Interviewer: The target is the BMFP domain-containing protein YqiC from Breznakia: MIVKKKMQITPEAYFEFIMEHLLAELPKSMQKKITKKDIKKGLKYRQTYKLAKGDFVSKKEIVEFEYGVVYKLQMDIPDGYQYIEHRVKKLSDNEIEVSYEESLDSSKASTSLFHKMKARSNKKQMLQRLAAIEEYIIGKKEEAE

The starting minibinder is: LKLKFNIESDDPAELILAAFALKHGDLPEERRERIRARIAEVYAGMSRSERGMFNYRAGVEFRPLELLAAAE

Modelled complex:
Amino acid sequence: MIVKKKMQITPEAYFEFIMEHLLAELPKSMQKKITKKDIKKGLKYRQTYKLAKGDFVSKKEIVEFEYGVVYKLQMDIPDGYQYIEHRVKKLSDNEIEVSYEESLDSSKASTSLFHKMKARSNKKQMLQRLAAIEEYIIGKKEEAE
Amino acid sequence: LKLKFNIESDDPAELILAAFALKHGDLPEERRERIRARIAEVYAGMSRSERGMFNYRAGVEFRPLELLAAAE
């Protein structure tokens, strides 16, 4: 599923958000070692979530990265991968169009779990996530002034 | 889905996980009210950019966990 939104910002401002989010998402041990220069295609990391039934580990990999253009994240699931993609098209000096895509690639595409995941994706929530990014970027500009 | 987190922690990741648990988790209503109150308190002190990052992370960071919630 894909949504698009125009924003009155630059590609660089959008990708500074991407970089800040990625640095915040890394495990603390990696945060001490990794800088913005290390964020590129092939970067792998894990997040561990503590559940009542034990730990859940989410394995993540950056599979596409071009600063100011594209960022795609692969997240492991039991029978395949989830993907989040941010793609930026420059429209003018201070205007971009963002394409935000969520997708699922499962070797068991006919399973009820695969269909439940597709049914839970909705454009309203995806547009709310783009609105949150825009709020971050506008807020950073205001706070720097 | 029963998650473990501490809303009194100084680690913002704990509050982001708590926000996810309000949306997708199995929580008694009394605990939900305490979590909402704590998030509202911290969120009110956030800058505009901090609120944007918090809202984005709460919506996206845990997409793999949404798969587990859907299986239940």

Where do they meet?

Designer: The binder's third helix lies across target helices and strands, while its N-terminal loop makes backbone hydrogen bonds with target K50 and A52. All structures and outcomes here are computed, not measured.

Interviewer: The first step is Y56→K, R57→S and L65→I, all in that helix. Y56 hydrogen-bonds to target H86 amid F17, H21, R129 and I133; R57 touches target H21 and A24, and L65 target Y49 and F56. What do you anticipate for binding?

Designer: A large predicted decline, with no reliable placement. Losing the tyrosine's packing and hydrogen bond is a plausible cause, though the changes can't be separated. The start remains the working design.

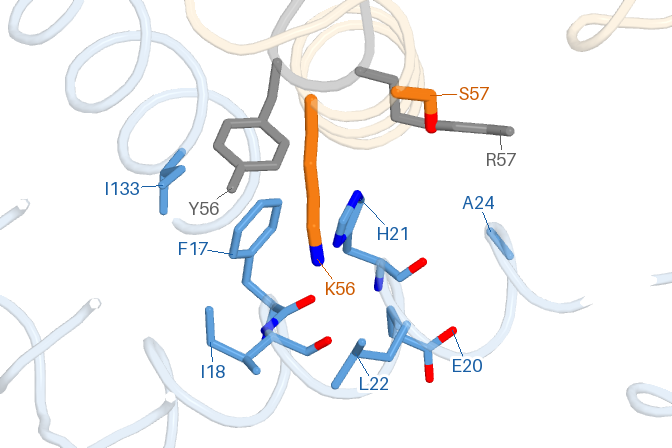
Y56→K and R57→S overlaid on the earlier pose near target F17, H21 and A24, with old side chains gray, new ones orange and target residues blue. Each close-up shows one of several predicted models, with close polar atoms joined by dashes; only those that persist from model to model count as bonds in the text.

Interviewer: Are L67→M and A70→D an improvement? L67 rests against target I77, L113 and M117, and A70 grazes target L113.

Designer: No, they are predicted to be roughly equal, and aren't kept. M67 still reaches target I77 and M117, probably preserving enough hydrophobic contact, while D70 stays peripheral.

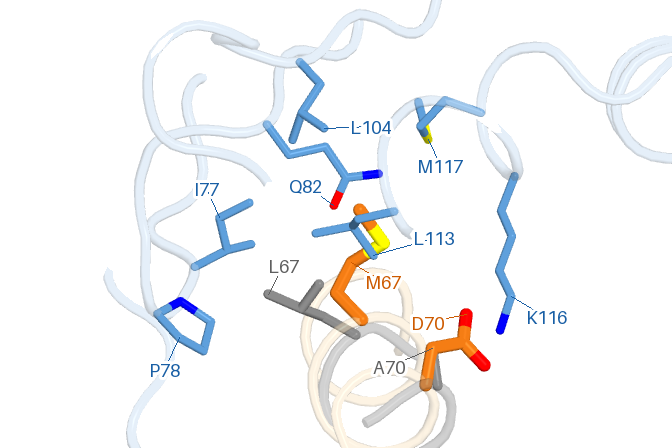
L67→M and A70→D beside target I77, L113, K116 and M117.

Interviewer: Are K4→Q, M53→V and N55→W neutral? K4 lies along target K50 and L51, M53 meets target F17, E20, H21 and Y136, and N55 brushes target A132.

Designer: No, they are predicted to be very detrimental, leaving no dependable pose. Valine may be too short to replace methionine, or tryptophan too bulky.

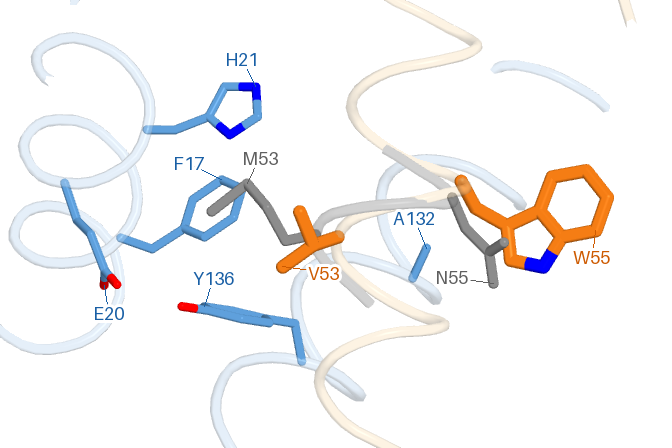
M53→V and N55→W near target F17, H21, A132 and Y136.

Interviewer: What do you expect from R48→K, E61→M and L67→F? R48 forms salt bridges with target E135 and E142. E61 hydrogen-bonds to target Q47, Y49 and K60 but sits near target E25. L67 occupies its hydrophobic patch.

Designer: A predicted improvement, and this becomes the working design. K48 keeps the bridge to target E142, M61 skims target Q47 and Y49, and F67 contacts target I77, Q82, L104 and M117. Relieving repulsion between glutamates and filling the patch more fully could both help.

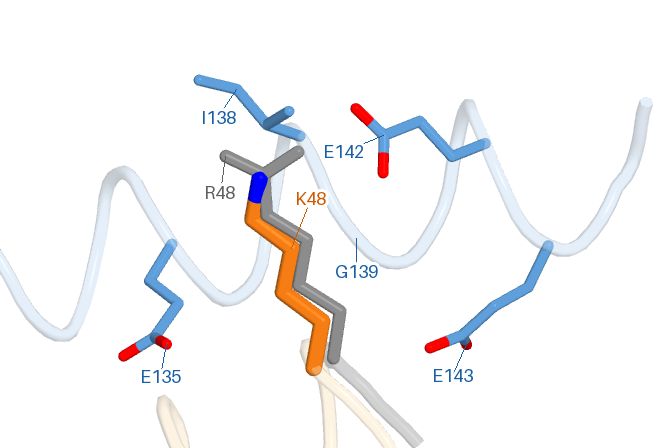
R48→K beside target E135, I138, E142 and E143.

Interviewer: Do G52→I and L65→E improve on that? G52 lightly contacts target A132, E135 and Y136, and L65 leans on target Y49.

Designer: No, the prediction is a long step backward, without a trustworthy pose. Isoleucine may crowd the target helix, and glutamate puts charge at a hydrophobic contact.

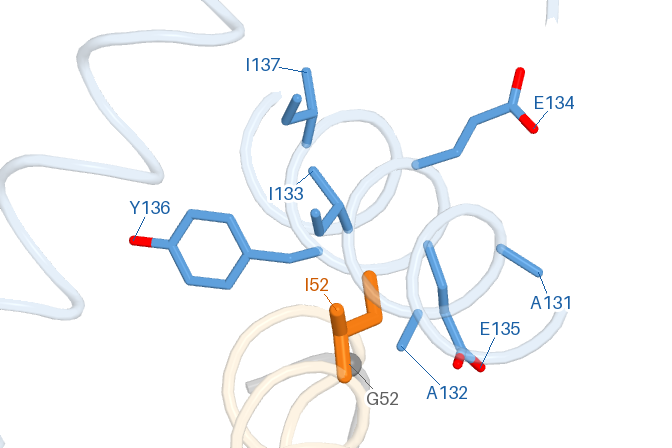
G52→I overlaid on the earlier pose near target A132, E135 and Y136.

Interviewer: Are R57→F and L68→W neutral? R57 now only grazes target H21 and A24, while L68 sits against target F56.

Designer: No, they are computed to be very harmful, and the binder's placement is uncertain. Either ring might be hard to accommodate.

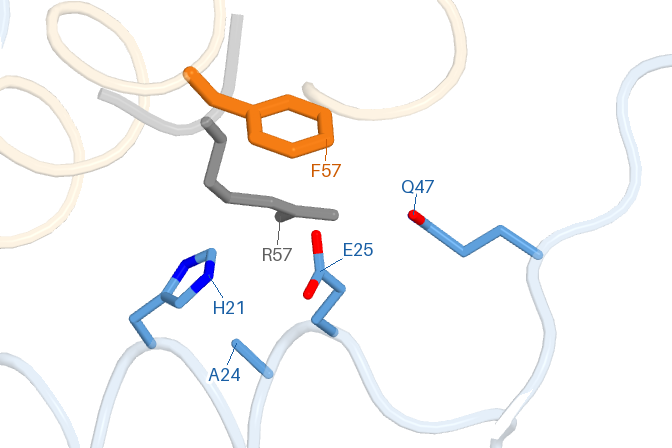
R57→F overlaid on the earlier pose near target H21, A24 and E25.

Interviewer: Suppose we take G52→A, Y56→F and R57→L. The glycine is near target A132, the tyrosine bonds to target H86, and the arginine skims target A24. What follows?

Designer: A steep predicted decline, with no clear binding arrangement. Phenylalanine lacks the hydroxyl for that bond, and even alanine might crowd position 52, but neither effect is isolated.

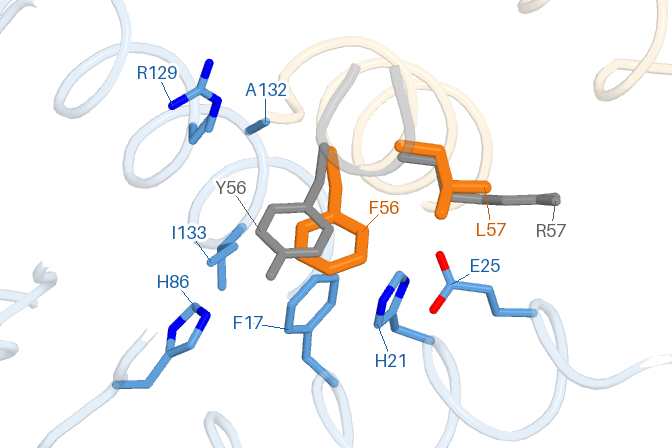
Y56→F and R57→L overlaid on the earlier pose near target F17, H21 and H86.

Interviewer: Are K48→P, M53→F and R63→S an improvement? K48 pairs with target E142, M53 nestles by target F17 and Y136, and R63 forms a salt bridge with target E102.

Designer: No, they are predicted to be far worse, and no convincing pose emerges. Both salt bridges lose their positive partner, which may matter, as may the rigid ring at 53.

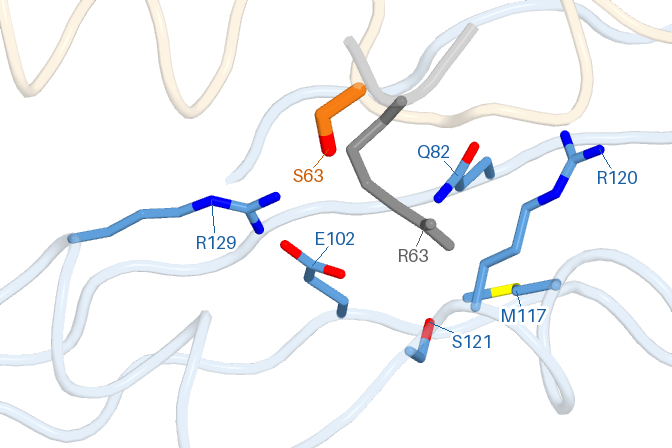
R63→S near target E102, S121 and R129.

Interviewer: Is pairing Y56→R with L68→F neutral? Y56 sits among target F17, H86 and R129, and L68 against target F56.

Designer: No, it is predicted to be strongly detrimental, with the placement unresolved. Arginine would bring positive charge near target R129 while giving up the tyrosine's fit, a possible explanation.

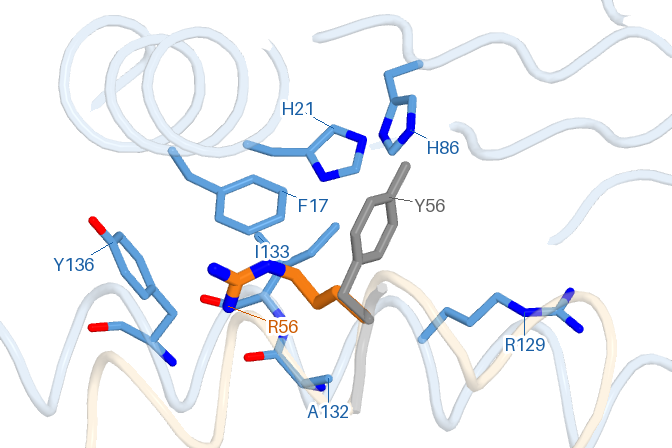
Y56→R overlaid on the earlier pose near target F17, H86 and R129.

Interviewer: What would R51→Y and L68→Y do? R51 just reaches target E135, and L68 contacts target F56.

Designer: Predicted binding falls sharply, with no reliable pose. Every aromatic replacement at 68 accompanies a large loss, suggesting rings fit poorly there, though each comes with another change.

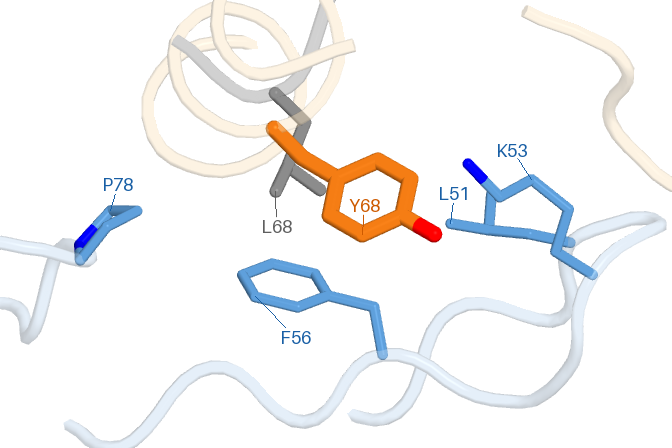
L68→Y near target L51, K53, F56 and P78.

Interviewer: Do L1→I and G52→H improve matters? L1 lies against target L51, and G52 faces target E135 and Y136.

Designer: No, they are a major predicted setback. I1 scarcely reaches target L51. H52 gains a hydrogen bond to target E135, but binder K48 loses its packing against target E135, I138 and G139. A side chain at 52 may wedge the helices apart.

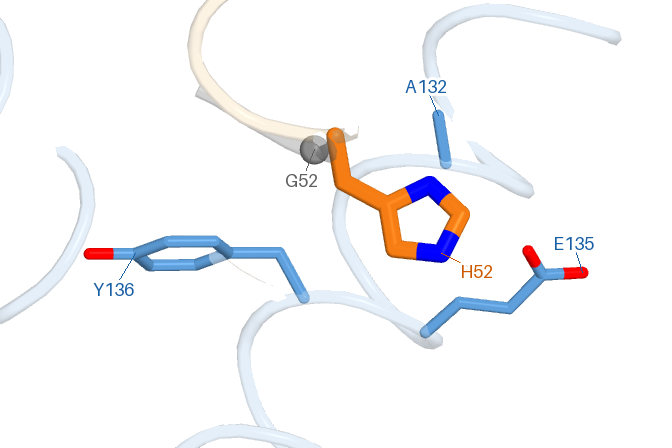
G52→H beside target A132, E135 and Y136.

Interviewer: Are Y56→I and F67→M neutral? Y56 bonds to target H86, and F67 covers target I77, Q82, L104 and M117.

Designer: No, they are predicted to be detrimental. I56 touches target F17, A132, I133 and Y136 but lacks the hydrogen bond, and M67 retains only target M117. Both losses probably contribute.

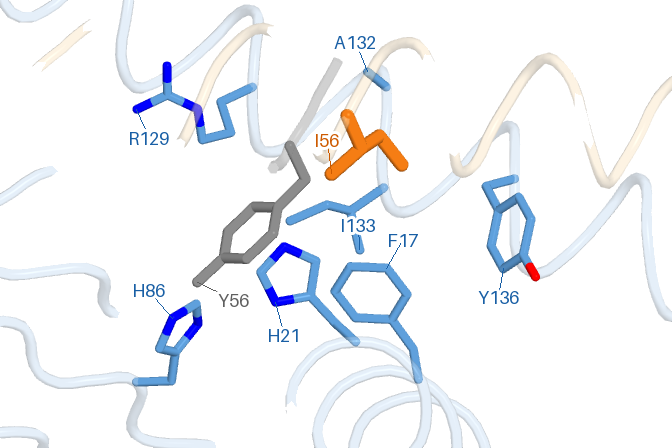
Y56→I among target F17, H86, I133 and Y136.

Interviewer: What do you anticipate from S49→Y, R57→A and R63→Y? S49 tucks against target Y136, G139 and K140 and hydrogen-bonds to target E143. R57 skims target H21 and A24, and R63 pairs with target E102.

Designer: A large predicted decline, and the binder can't be placed with confidence. Tyrosine may be too big for the serine's niche, and position 63 again loses the charge that suits target E102.

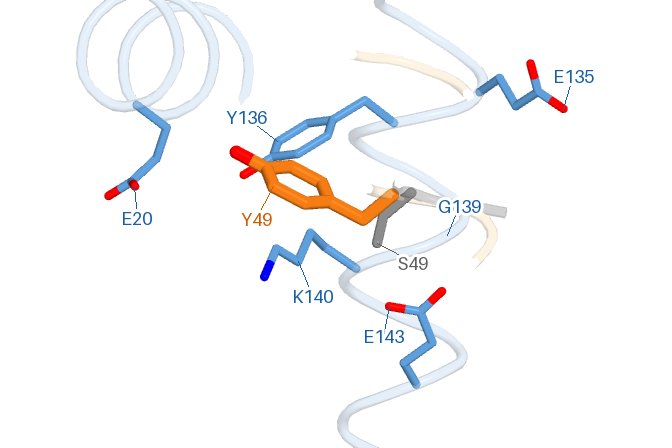
S49→Y overlaid on the earlier pose near target Y136, G139, K140 and E143.

Interviewer: Do A21→D and P64→V improve on the working design? A21, in the binder's first helix, has no persistent target contact. P64 brushes target Y49, F56, S58 and Q82.

Designer: Yes, they are a predicted improvement, so both join the working design. V64 rests on target Y49, and binder R63 gains a hydrogen bond to the backbone of target M117, although binder L3 and L17 lose contacts. Removing proline may let the third helix settle better. D21 makes no lasting contact, but could contribute indirectly.

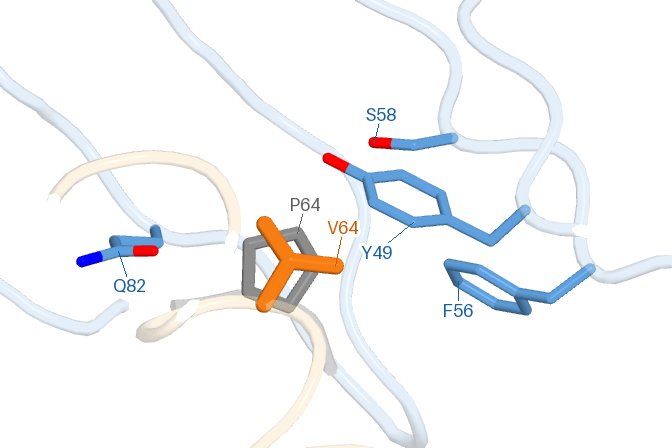
P64→V near target Y49, F56, S58 and Q82.

Interviewer: Are F20→Y and I39→V neutral? They sit in the binder's first and second helices, and neither old residue consistently touches the target.

Designer: Yes, they are predicted to be neutral, and aren't carried forward. The new residues make no lasting target contact either, which probably explains it.

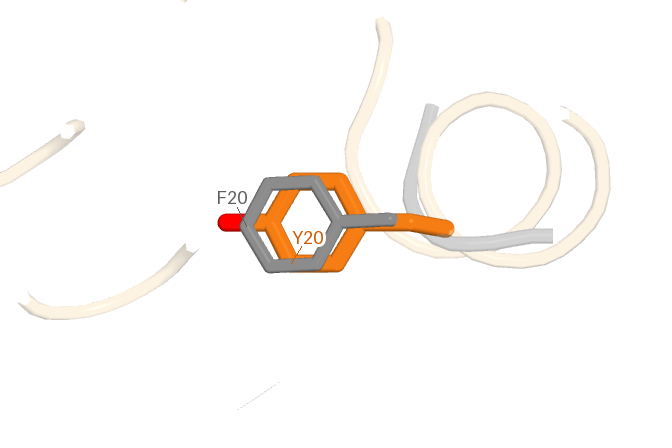
F20→Y, with no target residue near enough to be drawn.

Interviewer: What do you expect from K4→P, L68→M and A70→I? K4 has a backbone hydrogen bond with target K50 and lies along target K50, L51 and A52. L68 meets target F56 and P78, and A70 grazes target L113, M117 and R120.

Designer: A predicted decline. P4 keeps the packing but loses the hydrogen bond, M68 meets target L51 and F56, and I70 rests against target L113, K116, M117 and R120. Binder R63 loses its bond to target M117, and binder L65 its contact with target Y49. Proline has no backbone NH to donate, and these losses may outweigh the added packing.

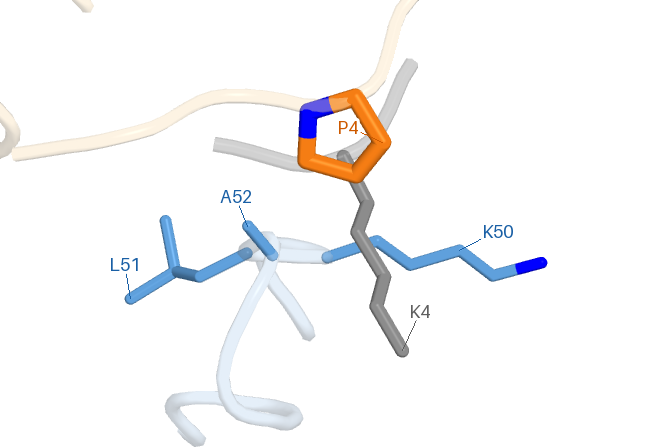
K4→P beside target K50, L51 and A52.

Interviewer: Which design comes out best overall?

Designer: The one carrying A21→D, R48→K, E61→M, P64→V and L67→F. It is predicted to bind far better than the start, with a confidently modelled interface. Its sequence is: LKLKFNIESDDPAELILAAFDLKHGDLPEERRERIRARIAEVYAGMSKSERGMFNYRAGVMFRVLEFLAAAE

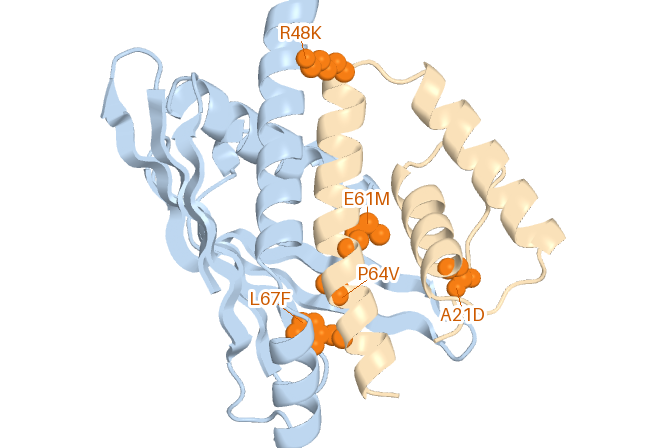
The whole final complex, with the target pale blue, the binder pale orange and side chains that differ from the start as orange spheres.

Interviewer: So what does this target want from a binder?

Designer: The predictions favor a helix that lies close against it, with hydrophobic contacts flanked by salt bridges. Near the start of that helix they favor a positive residue at 48 for target E142, a small serine at 49 bonding to target E143, and glycine at 52. In the middle they favor methionine at 53 against target F17 and Y136, tyrosine at 56 bonding to target H86, and arginine at 63 for target E102. Nonpolar side chains at 61, 64 and 65 gather around target Y49, phenylalanine at 67 covers target I77, L104 and M117, and leucine at 68 meets target F56 and P78. The N-terminal loop holds target K50 and A52 through its backbone.

They disfavor added bulk at 49 or 52, replacing the tyrosine at 56, removing the charge at 63, rings at 68 and proline at 4. Every step that replaces binder R57 also fares badly, which its light contacts don't explain. Since the changes all come in groups, each preference is an inference.